# Nanobody substitutions against UPF0125 protein A3F41_02330

The target is UPF0125 protein A3F41_02330, from Pseudomonadota.

Target sequence: MISVTVAYATRDKQVEIPVSIAKNATVALAIRRSGILALFPEIELATATVGIYGRRVVLDDALTTGDRVEIYRPLSVDPKRARVLRAGRTRAKTSPKPGDDHPTRVV

Starting nanobody, numbered sequentially along its chain: QWQLVESGGGLVQAGGSLRLSCTASGFTLPLYSVGWYRQTAGNEREWVAFINTQGFTSYADSVKGRFTISRDNAKNTVYLQMNSLKPEDTAVYYCAAHDDPDSRASWGQGTPVTVSS

The two are predicted to dock like this:
């Protein structure tokens, strides 16, 4: 097992989550295991920009104990503009809100 | 079928305490991260507290020091202990369990909390 930290910040919230994972785990596994995607449903892991101590990495990269995995917010001067226009683009994988209104479960 | 059920809500005076429960049936809740959220009429749900599968906890600034999330794996339950309640804590409280592989959430039906002044 190795110990890493997964971090993400918005204007209003910031979290650093310590995670214990297998020594051969990837960046992607650390992010999923942290639970941070539940806290910030706007993160789309497949397209997210991630780094370790400020250096960009890819989701399949290996980790070492003590690594701080950083998930970067998309650069935007208006981070909420896509949500303001919501409902107009059904392809825009929106609405994974915690209080969702779709009763469907995957399994 | 698997479900989450919130309970423990009610009417309480400001300064009082409530303990909310989020109990899973049909699946093993300790395998999932769990969040507590709250919603007032006409607004989006607001995150309140979070516990991951390894016991790390995090809280919204508005509730830090007053609310505590905890887990009882033997009872398949996650709790939210709410102390020093304020009228602005009045909301319907929801728990959600997040599926680790695909980050999908399962939600309960909600438990209303009213804090009178």
């Amino acid at each position: 097992m190795i110990s890493v930290t997964v971090a993400y910040a918005t204007r209003d919230k910031q979290v650093e989550i310590p995670v214990s994972i297998a020594k051969n785990a990837t960046v992607a596994l650390a992010i999923r295991r942290s639970g941070i995607l539940a806290l910030f449903p706007e993160i789309e892991l497949a397209t997210a920009t991630v780094g370790i101590y400020g250096r960009r990495v890819v989701l399949d990269d290996a980790l070492t104990t003590g690594d701080r995995v950083e998930i970067y917010r998309p650069l935007s001067v208006d981070p909420k503009r896509a949500r303001v226009l919501r409902a107009g683009r059904t392809r825009a994988k929106t609405s994974p809100k915690p209080g969702d209104d779709h009763p469907t479960r995957v399994v | 079928q698997w479900q989450l059920v919130e309970s423990g809500g009610g009417l309480v005076q400001a300064g009082g305490s409530l303990r909310l429960s989020c109990t899973a049936s049909g699946f093993t809740l300790p395998l999932y991260s769990v969040g507590w959220y709250r919603q007032t009429a006409g607004n989006e749900r607001e995150w309140v507290a979070f516990i991951n599968t390894q016991g790390f906890t995090s809280y919204a600034d508005s509730v830090k020091g007053r609310f505590t999330i905890s887990r009882d794996n033997a009872k398949n339950t996650v709790y939210l202990q709410m102390n020093s309640l304020k009228p602005e804590d009045t909301a319907v409280y929801y728990c959600a369990a997040h599926d680790d592989p695909d980050s999908r959430a399962s939600w309960g039906q909600g438990t209303p909390v009213t804090v009178s002044s």

All structures and outcomes here are computed predictions, with no experimental testing behind them.

## 1. Q54→R + F56→R

In the binder's CDR2, Q54 rests on target V19 and S20 and hydrogen-bonds to the S20 backbone, while F56 covers target I17 and P18. What if both become arginine?

Predicted binding is reduced, and no reliable binding geometry emerges. Two positive charges probably suit this largely nonpolar patch poorly. The start remains the working design.

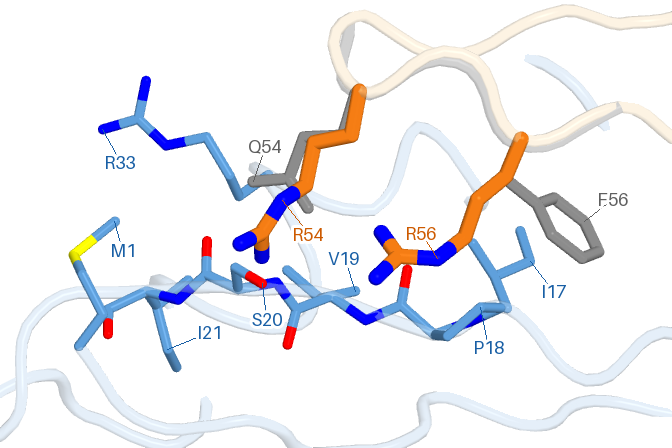
Q54→R + F56→R near target I17, P18, V19 and S20, with old side chains gray, new ones orange and target residues blue. Each close-up shows one of several predicted models, with close polar atoms joined by dashes; the description keeps to bonds found in a majority of the models.

## 2. D102→G

Binder D102, in CDR3, has no steady contact with the target. Does removing its side chain matter?

Predicted binding is essentially unchanged. The nanobody shifts, but glycine finds no partner either, suggesting that this side chain contributes little. D102 stays.

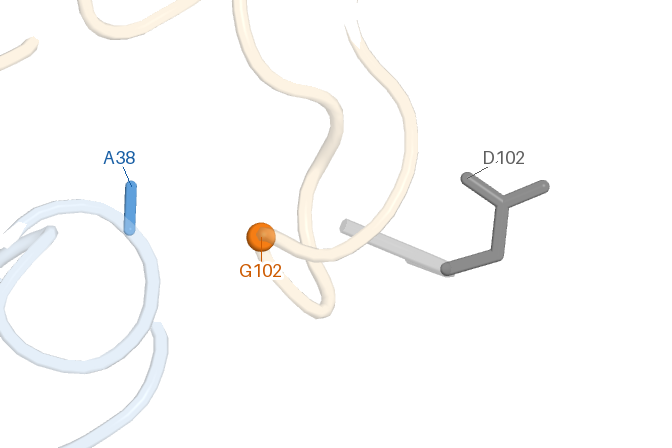
D102→G, shown with target A38.

## 3. F50→V + F56→V

CDR2's F50 lies against target G35 and L39, and its F56 against target I17 and P18. Can valines replace both rings?

The variant underperforms in silico, cannot be placed confidently and is dropped. Valine is hydrophobic but may be too short to cover these surfaces.

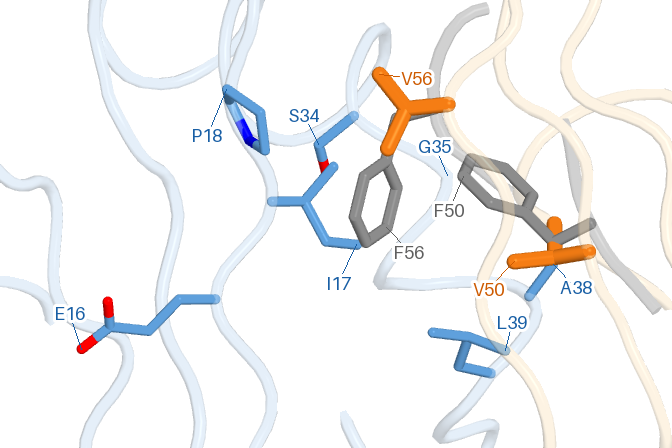
F50→V + F56→V near target I17, P18, G35 and L39.

## 4. Q54→V

What if only binder Q54, the partner of target V19 and S20, becomes valine?

This is a poorer predicted binder with an uncertain orientation, so Q54 stays. The likely cost is glutamine's amide, which hydrogen-bonds to the target backbone as valine's side chain cannot.

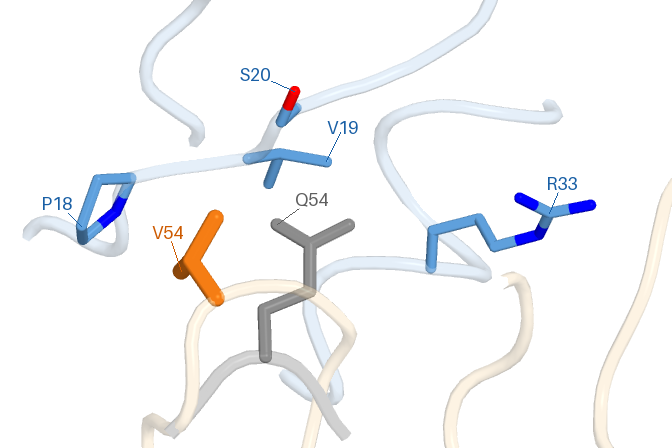
Q54→V beside target V19 and S20.

## 5. D100→E + P101→E

In CDR3, D100 makes no lasting contact and P101 only grazes target R32. What do two glutamates do?

Predicted binding is improved, and this becomes the working design. The nanobody repositions, and its E100 lies against target R32 and R33, forming a salt bridge with R33 and a hydrogen bond from its own backbone to R32. Binder E101 only brushes R32. Glutamate's extra reach toward this basic helix is a plausible explanation, though neither substitution is tested alone.

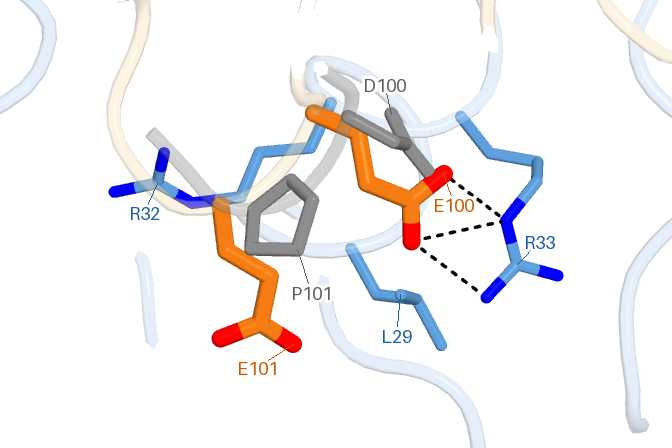
D100→E + P101→E near target L29, R32 and R33.

## 6. F56→I

Binder F56 now spans target V15, I17 and P18. Can isoleucine do the same job?

Predicted binding is greatly reduced, with no dependable placement on the target. Hydrophobicity alone seems insufficient: this strand probably favors a broad, flat ring. F56 is retained.

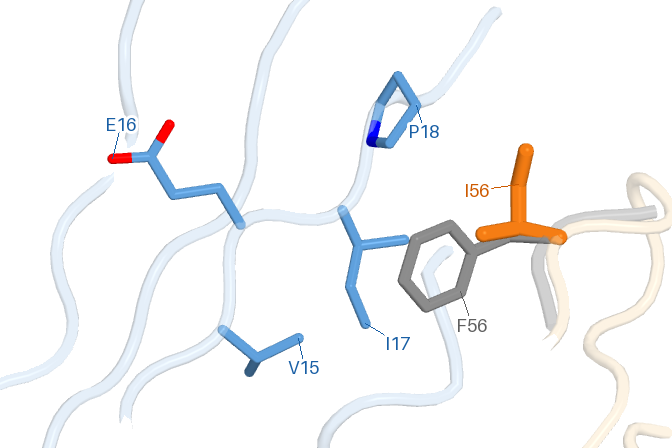
F56→I beside target V15, I17 and P18.

## 7. T53→F

CDR2's T53 makes only glancing contact with target R33. How does phenylalanine fare here?

It is predicted to destabilize the complex severely and is rejected. No clear bound arrangement shows why, but a bulky ring may disturb the neighboring binder residues N52 and Q54.

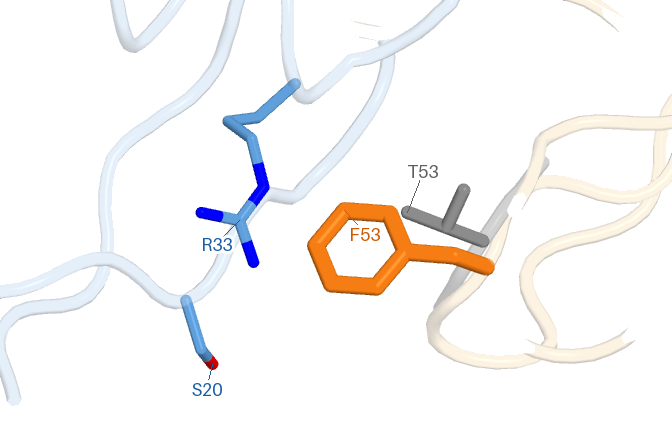
T53→F near target S20 and R33.

## 8. H98→V + E100→Q

In CDR3, H98 sits on target A38, and E100 engages target R32 and R33. What follows from shrinking one and neutralizing the other?

The pair is predicted to diminish binding and is set aside. In a shifted complex, V98 still meets A38, but Q100 keeps only its packing against R33, and binder F56 loses target V15. The missing salt bridge may matter, although either substitution could be responsible.

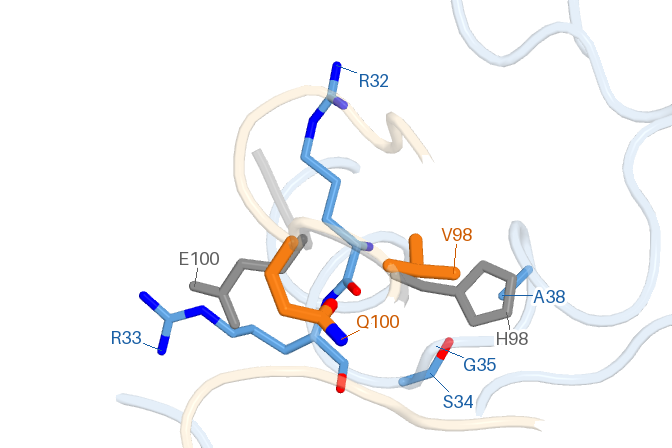
H98→V + E100→Q near target R32, R33 and A38.

## 9. N52→D

CDR2's N52 touches target S34 and hydrogen-bonds to its backbone. Is the similarly shaped aspartate interchangeable with it?

The variant is a far poorer predicted binder, without a convincing position on the target. Asparagine probably donates a hydrogen bond to a backbone carbonyl, which charged aspartate cannot do. N52 stays.

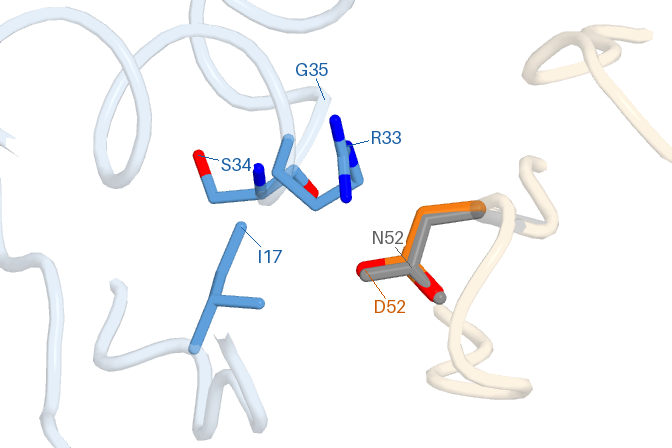
N52→D beside target R33, S34 and G35.

## 10. Q54→I + F56→M

Binder Q54 meets target V19 and S20, while binder F56 meets target V15, I17 and P18. Can isoleucine and methionine take over?

The variant underperforms badly in silico and is discarded. Its contacts are unresolved, but losing both an amide and a ring plausibly loosens the hold on the target strand.

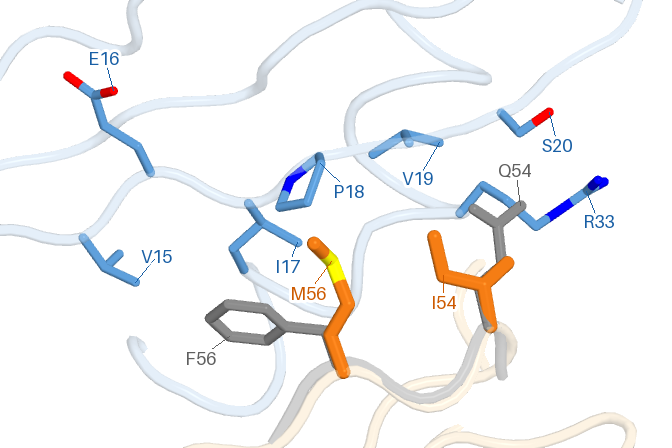
Q54→I + F56→M along target V15 to S20.

## 11. F56→T

What happens when small, polar threonine replaces binder F56 over target V15, I17 and P18?

Predicted binding falls sharply, and the working design stands. No trustworthy complex emerges, but threonine presumably covers too little of this nonpolar surface.

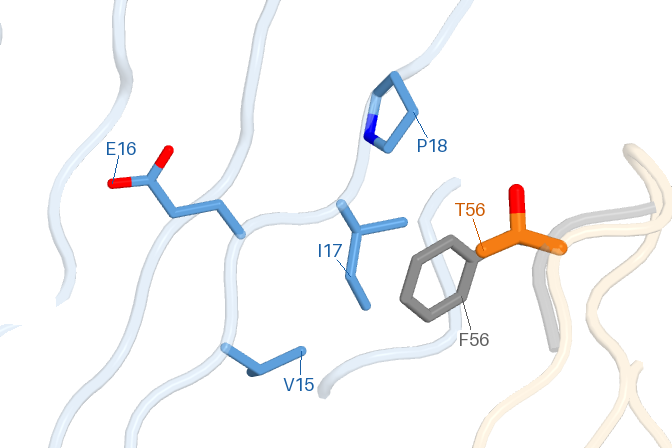
F56→T beside target V15, I17 and P18.

## 12. F56→E + E100→Y

Binder F56 covers target V15, I17 and P18, and binder E100 pairs with target R33. What if the ring becomes an acid and the acid a ring?

This is predicted to diminish binding greatly and is not kept. The geometry is uncertain, but E56 would put charge on a nonpolar patch, and Y100 cannot form a salt bridge.

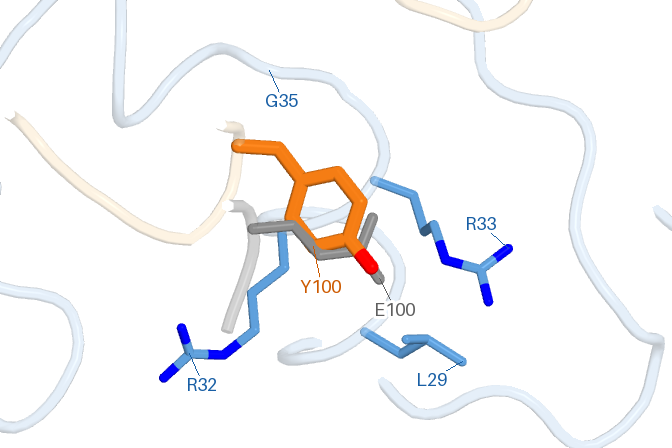
E100→Y near target L29, R32 and R33.

## 13. P30→S + S58→L

Neither P30 in CDR1 nor S58 in CDR2 touches the target consistently. Does replacing them make a difference?

The variant outperforms the working design in silico and replaces it. As the nanobody shifts, its L58 lightly touches target V15 and L39, its F56 loses V15, and its S30 remains unengaged. Leucine may extend the hydrophobic interface, but such faint contacts explain little, and the credit belongs to the pair.

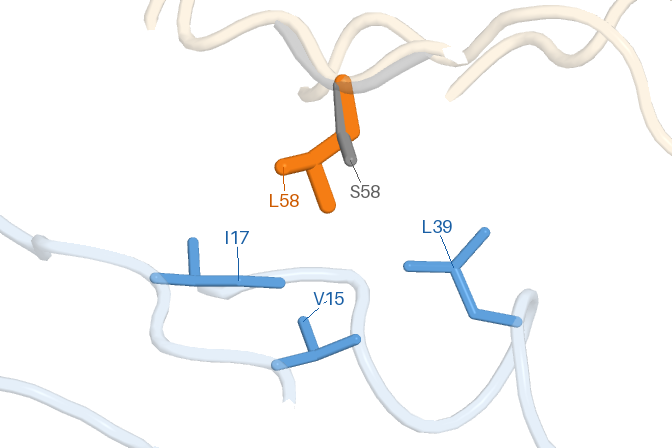
S58→L near target V15, I17 and L39.

## 14. F56→W + R104→W

Binder F56 rests on target I17 and P18, while CDR3's R104 sits near the like-charged target R105. What do two tryptophans offer?

Predicted binding is about the same, so neither is adopted. In the shifted complex, W56 covers target V15, I17, P18 and L39, and W104 meets target T104 and R105. Binder F50 and L58 also gain packing against target A38 and L39, respectively. A larger ring appears acceptable at position 56, yet added contacts need not improve predicted binding.

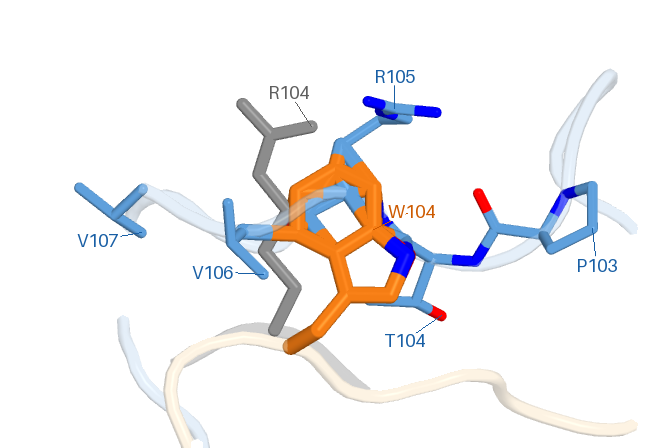
R104→W beside target T104 and R105.

## 15. S103→G

CDR3's S103 has no regular partner on the target. What does glycine change?

It is predicted to boost binding and joins the working design. The nanobody resettles, with G103 just brushing target L37 and A38. These slight contacts hardly explain the gain; glycine may let the loop bend more comfortably against the helix.

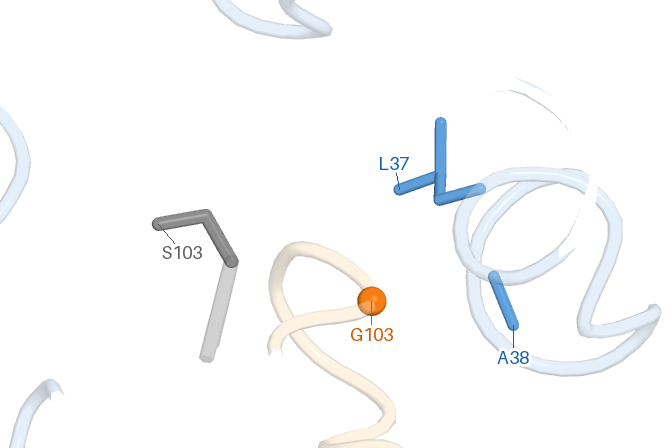
S103→G near target L37 and A38.

## 16. H98→V

Binder H98 still leans on target A38. What does valine do here with E100 left intact?

Predicted binding is strongly reduced, so H98 stays. V98 still reaches A38, but the nanobody moves and its E101 loses contact with target R32. Histidine may therefore help position CDR3.

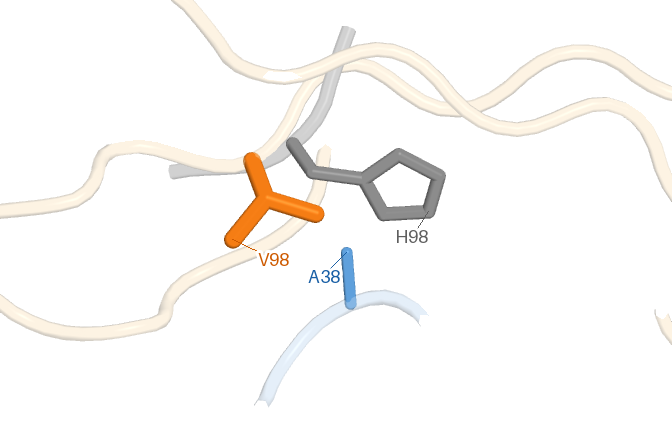
H98→V beside target A38.

## What this target wants from a binder

The best design comes from trial 15 and carries P30→S + S58→L + D100→E + P101→E + S103→G. It is a far better predicted binder than the start, with a confidently modelled interface.

Final sequence: QWQLVESGGGLVQAGGSLRLSCTASGFTLSLYSVGWYRQTAGNEREWVAFINTQGFTLYADSVKGRFTISRDNAKNTVYLQMNSLKPEDTAVYYCAAHDEEDGRASWGQGTPVTVSS

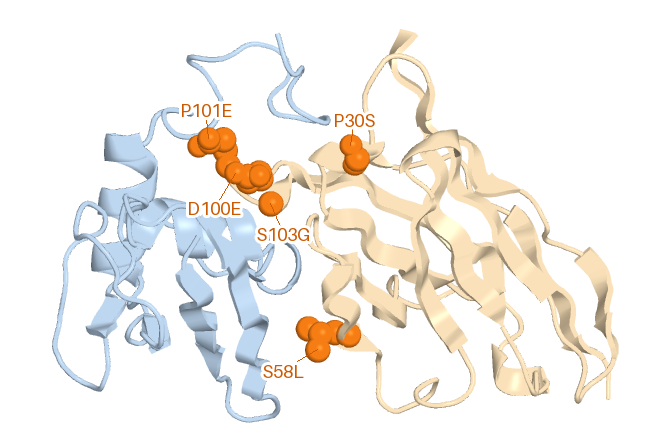
The final complex, with the target pale blue, the binder pale orange and side chains that differ from the start as orange spheres.

In CDR2, the predictions favor an aromatic ring at position 56 over target I17 and P18, and the amides N52 and Q54 for hydrogen bonds to the target backbone at S34 and S20. Around these, the binder's hydrophobic W47, F50 and L58 together cover target V15, G35 and L39.

In CDR3, they favor glutamates at 100 and 101, which form salt bridges with target R33 and R32, respectively, in the final model. They also favor histidine at 98, against target A38, and glycine at 103.

On the binder, the predictions argue against nonaromatic residues at 56, losing the amide at 52 or 54, phenylalanine at 53 and valine at 98.